# Tuning a helical minibinder against a Bifidobacterium Abi family protein

A phenylalanine flanked by leucines and acidic residues marks the helical surface studied here, part of an Abi family protein from Bifidobacterium.

Target sequence (possibly a single domain): MSLRKPYRSVNEQLRILRSRGMAVDAGAGHVLRREGYYPIVNGYKDLFLDRKACLTAGDDRYGTGARFDDLYALFLFDRELRELLFSSITRAEAALKAVCAHEFTGLHPDEVNPYLNPDYYDSRCRRAPWH

Starting minibinder, 94 residues: NIFDDLRGYVDANTEFFNTVFSMVDKPPAEELDRRYYKAVRELYAVLTKLQKRVDASDSDGERAALIAQNIPEIRKLVKQIASAFNQLIDLLLS

This is the structural model for those sequences.
Amino acid sequence: MSLRKPYRSVNEQLRILRSRGMAVDAGAGHVLRREGYYPIVNGYKDLFLDRKACLTAGDDRYGTGARFDDLYALFLFDRELRELLFSSITRAEAALKAVCAHEFTGLHPDEVNPYLNPDYYDSRCRRAPWH
Amino acid sequence: NIFDDLRGYVDANTEFFNTVFSMVDKPPAEELDRRYYKAVRELYAVLTKLQKRVDASDSDGERAALIAQNIPEIRKLVKQIASAFNQLIDLLLS
Repeated sequence: MSLRKPYRSVNEQLRILRSRGMAVDAGAGHVLRREGYYPIVNGYKDLFLDRKACLTAGDDRYGTGARFDDLYALFLFDRELRELLFSSITRAEAALKAVCAHEFTGLHPDEVNPYLNPDYYDSRCRRAPWH
Repeated sequence: NIFDDLRGYVDANTEFFNTVFSMVDKPPAEELDRRYYKAVRELYAVLTKLQKRVDASDSDGERAALIAQNIPEIRKLVKQIASAFNQLIDLLLS
């Protein structure tokens, strides 16, 4: 037996967003139906919340000028960024392996791979920050 | 945050160029190398300016608007960096 979240219609989802202070246009319903409320809103809302208003209300409150279209743009940007990073890193690692095999017999590519160097990343953001 | 991860990615890309092209003693294509570093410089300028304005803001609403307004330009610059990076990799392997 599995537990599911209670169903909310797209109209109820739009009402919640508006009541919390987000500007919502006519296209938002289609986006919510296609992508889902939880992945878009709960995944990316933190940059749009008014911290003081949230504390006062004891619930999510969006800052002045927060727009659903901008939240959705962040969602799309993050998805595109992750796809670019995966593709780019994969190609770079293949090139590094080829260079090591041809130019430096005995040098392991992981010893010089900058994508494995934690100095380039926040110590709190490790293994799978965007999974 | 996502912009800190983005800086880390770009820093790692730049170190990749430095490491690999030094290892093979092979100059990168001048025009493509220039395009890569121009886009990186422009991205870092945008991120630095954004961070300063965000740090100066006492309003979470103003902070959210500043971030949202800059997403399209950041996206454009990231695509330029990725395109130039992939072309440099192609030349390295050719």

That phenylalanine is the target's Phe77, and the binder approached its surface with helices 1 and 3. Structures and outcomes alike came from computation, with no assay behind them. Each trial made one mutation in the best design so far and was judged against that design.

## 1. p.Asp60Glu

Lengthening this acid at the start of binder helix 3 was disfavored by the calculation. Asp60 had formed a salt bridge with target Arg51. Glutamate touched target Leu49 instead but stayed near target Asp50, so it probably kept a repulsion while losing the compensating attraction.

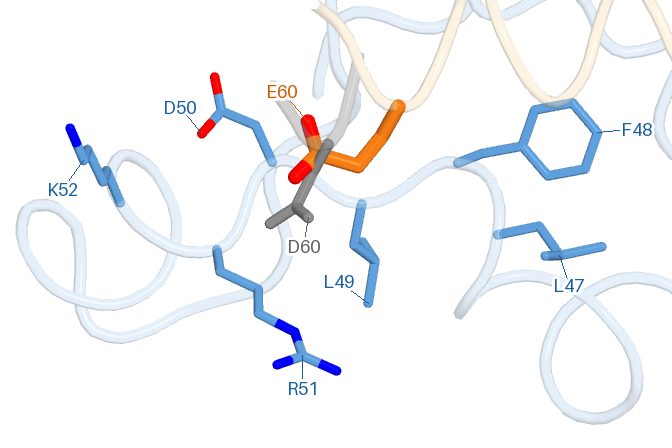
The p.Asp60Glu site, with the old side chain gray, the new one orange, and target residues including Asp50 and Arg51 blue. Here and below, any dashes link polar atoms that lie close in one sampled model; only those that persist from model to model count as bonds in the text.

## 2. p.Asp90Arg

Reversing this charge late in helix 3 was predicted to be severely damaging. Asp90 had paired with target Arg91, and the mutant could not be placed reliably. Repulsion between the arginines is a plausible cause.

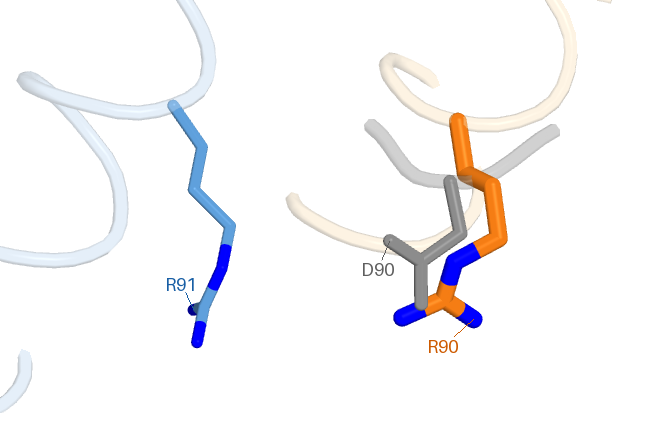
The p.Asp90Arg mutation beside target Arg91.

## 3. p.Met23Phe

With phenylalanine at the end of helix 1, computed binding went down. Met23 had rested against target Val99 and Phe104, whereas the ring found no lasting partner and the binder shifted. A flexible chain may have fitted this edge more easily.

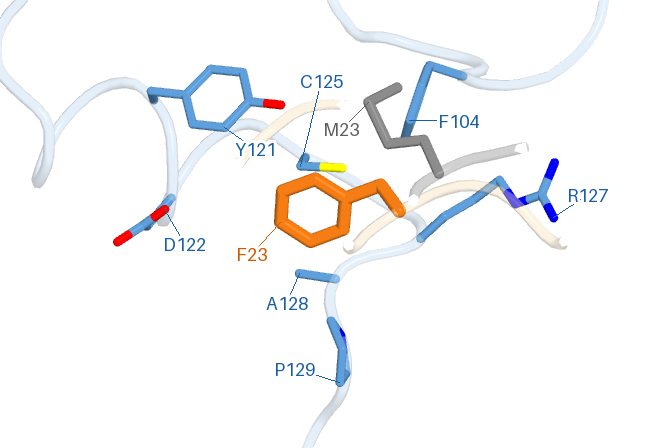
The p.Met23Phe site with target Phe104, Tyr121 and Pro129.

## 4. p.Ile71Ala

Trimming this helix 3 residue was predicted to stabilize the complex, and the mutation was carried forward. Isoleucine had touched target Leu74 and Phe77, while alanine kept only Phe77. The binder resettled, its Tyr9 gaining a hydrogen bond to target Asp78 and contact with target Arg82. That repositioning may have helped, as may alanine's greater preference for helices.

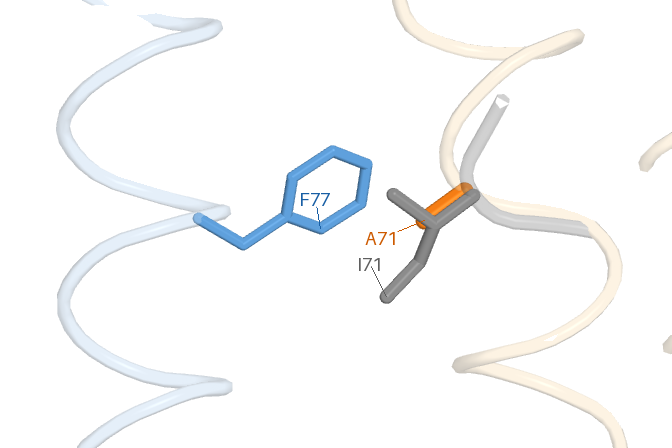
The p.Ile71Ala site at target Phe77, with the old binder superimposed on the new pose.

## 5. p.Phe85Thr

Threonine at this helix 3 position was predicted to diminish binding. The phenyl ring had covered target Ser88 and Ala92, but threonine made no consistent contact, and binder Tyr9 lost its hydrogen bond as the pose changed. Such small target residues probably leave room that a large side chain can fill.

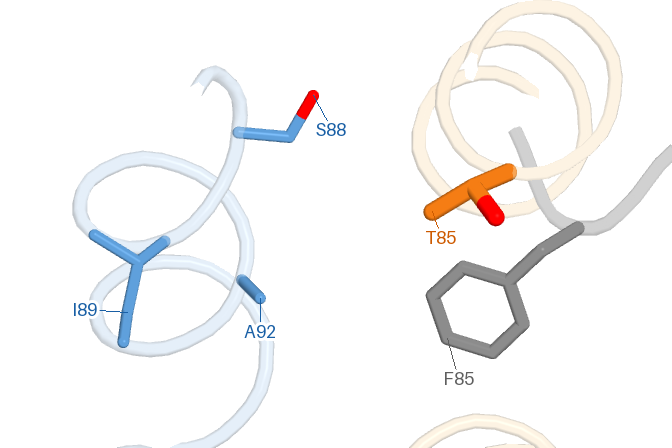
The p.Phe85Thr mutation opposite target Ser88, Ile89 and Ala92.

## 6. p.Ala71Gly

The calculation disfavored glycine at binder position 71. Alanine's methyl group had leaned on target Phe77, which glycine only grazed. Losing that contact and loosening helix 3 could both have contributed.

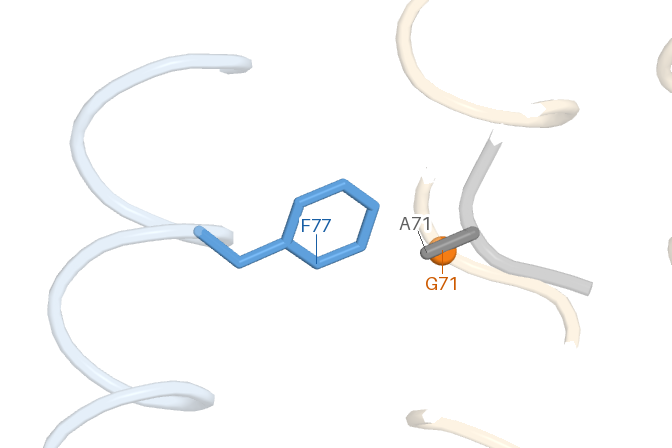
The p.Ala71Gly site next to target Phe77.

## 7. p.Ile74Tyr

Computed binding fell sharply with tyrosine in the middle of helix 3. Ile74 had sat against target Phe77, and no dependable arrangement emerged for the mutant. The longer ring and its hydroxyl may not have fitted the space.

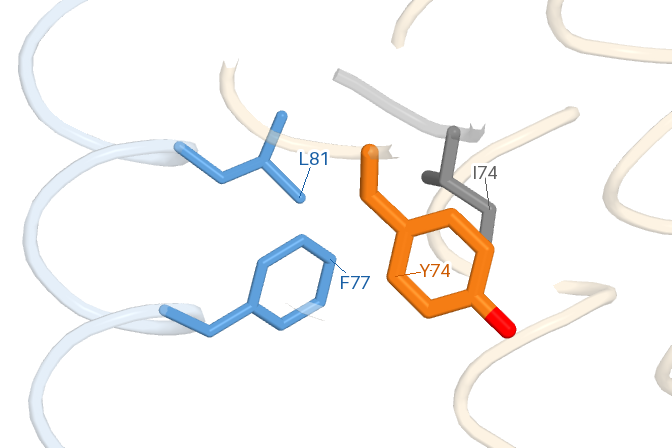
The p.Ile74Tyr site with target Phe77 and Leu81.

## 8. p.Ile67Lys

Lysine at this helix 3 position was predicted to destabilize the complex greatly. Both side chains only brushed target Leu47 and Leu74, so direct contacts explained little. The binder moved, however, and its Tyr9 left target Asp78 and Arg82. A charge beside leucines may have been costly because it lost water without gaining a partner.

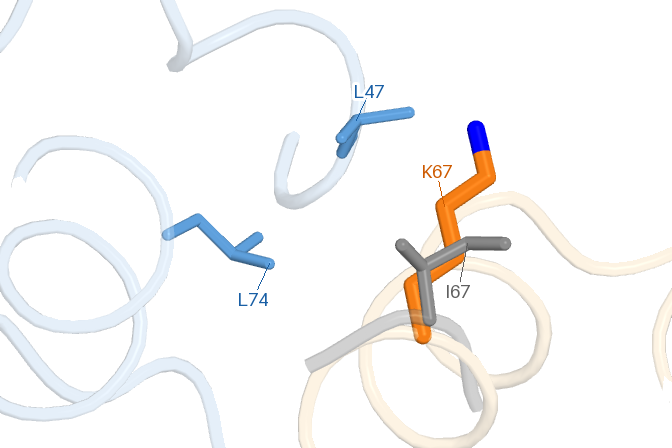
The p.Ile67Lys site near target Leu47 and Leu74, with the old binder overlaid on the new pose.

## 9. p.Arg63Met

Replacing this early helix 3 arginine with methionine lowered computed binding. Despite lying near the like charge of target Arg51, Arg63 had donated a hydrogen bond to the backbone of target Leu49. Methionine offered nonpolar contact with target Leu47, apparently a poor exchange.

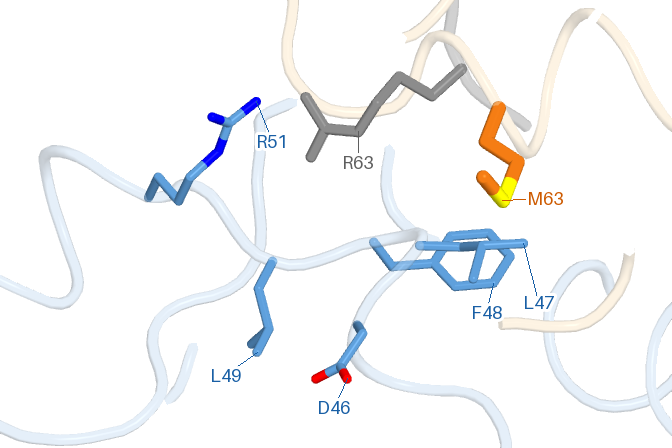
The p.Arg63Met mutation beside target Leu47, Leu49 and Arg51.

## 10. p.Arg63Tyr

Tyrosine at the same position was strongly disfavored by the calculation. The binder's placement became uncertain, leaving no new contacts to interpret. Together with methionine, this suggested that the target backbone here suits arginine's long, flexible hydrogen bond donor.

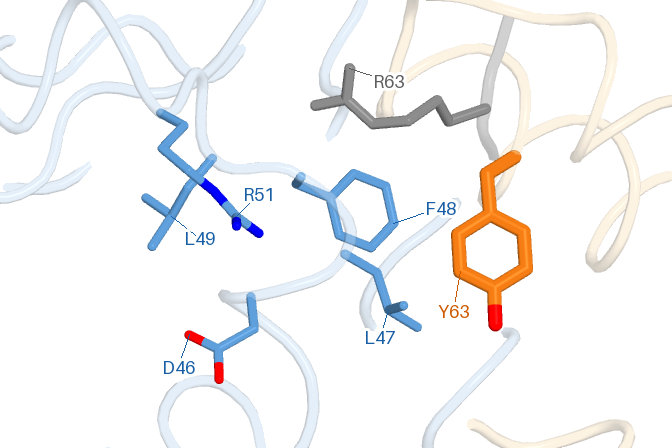
The p.Arg63Tyr site with target Asp46 through Leu49, and Arg51.

## 11. p.Val10Glu

An acid at this helix 1 position was predicted to be very damaging. Valine had made only glancing contact with target Leu85, and glutamate held none. Binder Tyr9 moved from target Asp78 and Arg82 toward Leu85 and Ser88. The charge may have disturbed the binder's own packing, though the contacts could not establish that.

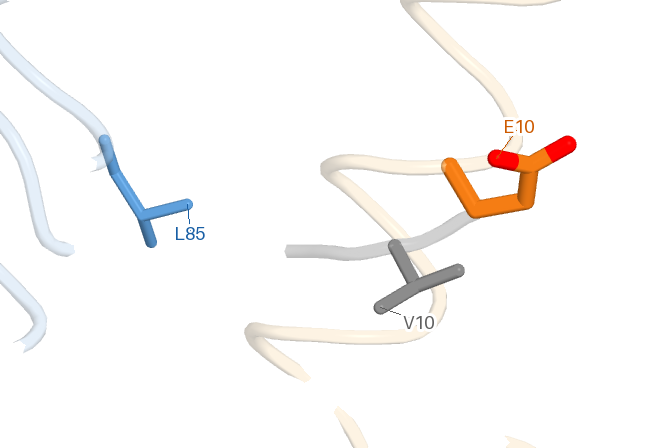
The p.Val10Glu mutation near target Leu85.

## 12. p.Phe85Ser

Serine in place of binder Phe85 was predicted to weaken binding. It scarcely reached target Ser88 and lost Ala92, while binder Tyr9 again gave up its hydrogen bond. Both small polar replacements thus pointed to a need for nonpolar bulk.

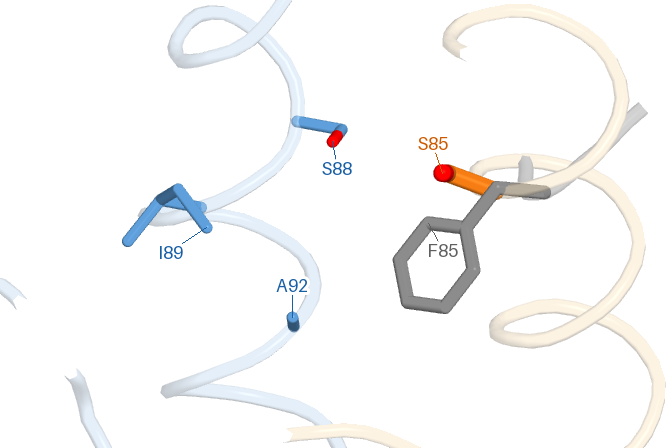
The p.Phe85Ser site facing target Ser88, Ile89 and Ala92.

## 13. p.Ile2Trp

Tryptophan at the start of helix 1 was predicted to boost binding, and it joined Ala71 in the best design so far. It kept isoleucine's contacts with target Leu74 and Phe77, reached Tyr44 and Asp78, and hydrogen bonded to the latter. An indole offers a broad nonpolar face and an NH donor, which likely suited this mixed patch. The pose also shifted, bringing binder Asp60 against target Thr64 and Ala66.

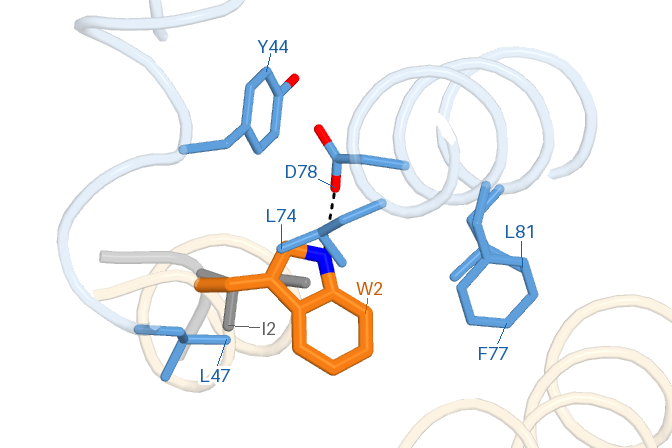
The p.Ile2Trp mutation among target Tyr44, Leu74, Phe77 and Asp78.

## 14. p.Glu15Leu

Leucine at this helix 1 position was predicted to be tolerated, with no clear gain, and was not kept. Neither side chain engaged the target steadily, which probably explains why such different chemistry mattered so little.

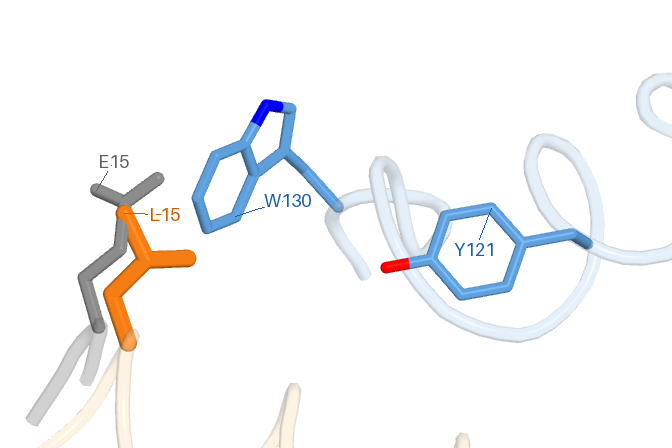
The p.Glu15Leu site with target Tyr121 and Trp130.

## 15. p.Ile81Trp

Enlarging this helix 3 residue sent computed binding steeply down. Tryptophan pressed against target Leu85, which isoleucine had hardly reached. But the binder shifted, its Trp2 lost packing against target Tyr44 and Asp78, and its Tyr9 lost the bond to Asp78. The added bulk seemed to buy a local contact at the expense of better ones.

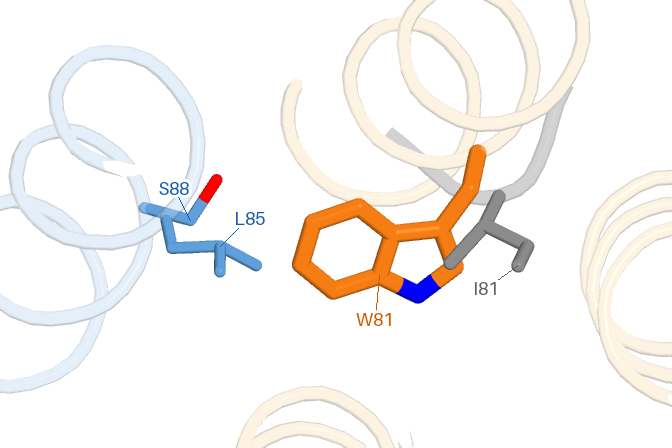
The p.Ile81Trp mutation beside target Leu85 and Ser88.

## 16. p.Val20Leu

Computed binding stayed about level with leucine at this helix 1 position, so valine remained. Both residues touched target Leu96, which appeared to accept either aliphatic shape. New hydrogen bonds from binder Asn13 and Arg63 to the target backbone brought no evident benefit.

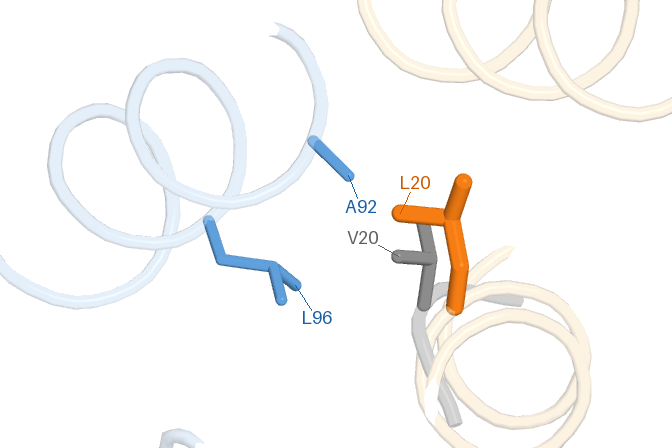
The p.Val20Leu site near target Ala92 and Leu96.

## 17. p.Asp60Ala

Alanine at the start of helix 3 was predicted to be advantageous and was carried forward. It gave up aspartate's hydrogen bond to the backbone of target Gly63, but preserved contact with Phe48, Gly63 and Ala66 and the main-chain bond to Thr64. A methyl group may be cheaper to bury there than a carboxylate. As the pose adjusted, binder Asn13 and Thr19 also engaged target Leu85 and Leu96, respectively.

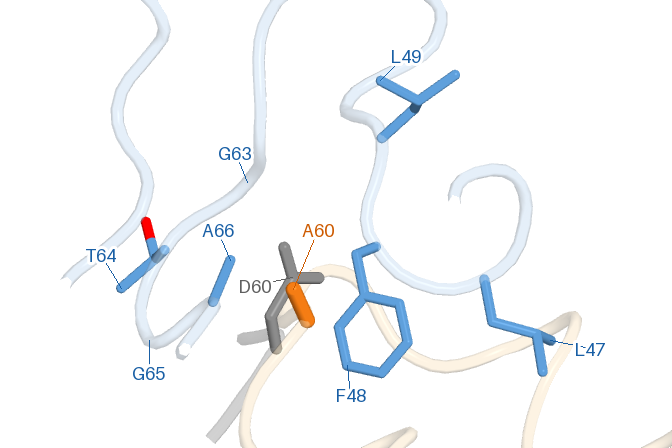
The p.Asp60Ala mutation with target Phe48, Gly63, Thr64 and Ala66.

## 18. p.Ala71Met

Methionine at binder position 71 left predicted binding essentially unchanged, and alanine stayed. Both contacted target Phe77, so small size alone could not explain alanine's earlier advantage. Alanine and methionine both suit helices better than glycine or beta-branched isoleucine, a possible explanation for the whole series.

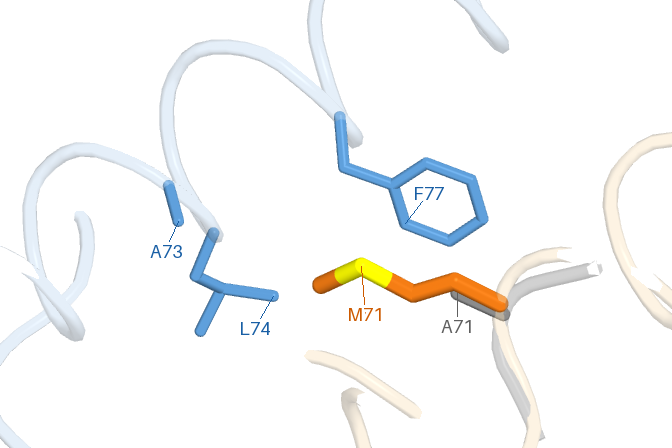
The p.Ala71Met site beside target Ala73, Leu74 and Phe77.

## The resulting design

The best design overall combined p.Ile2Trp, p.Asp60Ala and p.Ile71Ala. The calculation favored it greatly over the start, and its interface was predicted with confidence.

Final sequence: NWFDDLRGYVDANTEFFNTVFSMVDKPPAEELDRRYYKAVRELYAVLTKLQKRVDASDSAGERAALIAQNAPEIRKLVKQIASAFNQLIDLLLS

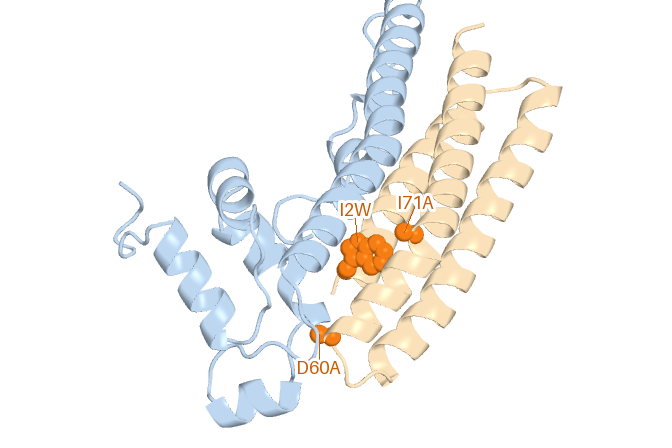
The whole final complex, with the target pale blue, the binder pale orange and side chains that differ from the start as orange spheres.

## What this target wants from a binder

Around target Phe77, the predictions favored nonpolar side chains of the right shape: tryptophan at binder position 2, also bonding to target Asp78, alanine or methionine at 71, and isoleucine over tyrosine at 74. Binder Tyr9 was never mutated, but its bond to Asp78 disappeared in several disfavored variants.

Near the target's loops, they favored alanine over an acid at binder position 60 and arginine at 63 for reaching the target backbone. At the other end of helix 3, they preferred a large ring at 85 over target Ser88 and Ala92, and an acid at 90 opposite target Arg91. Binder positions 15 and 20 each tolerated leucine.

The predictions argued against glutamate at binder position 10 and lysine at 67, even though the original residues hardly touched the target. They also disfavored glycine at 71, small polar residues at 85, charge reversal at 90, and the aromatic replacements tried at 23, 63, 74 and 81.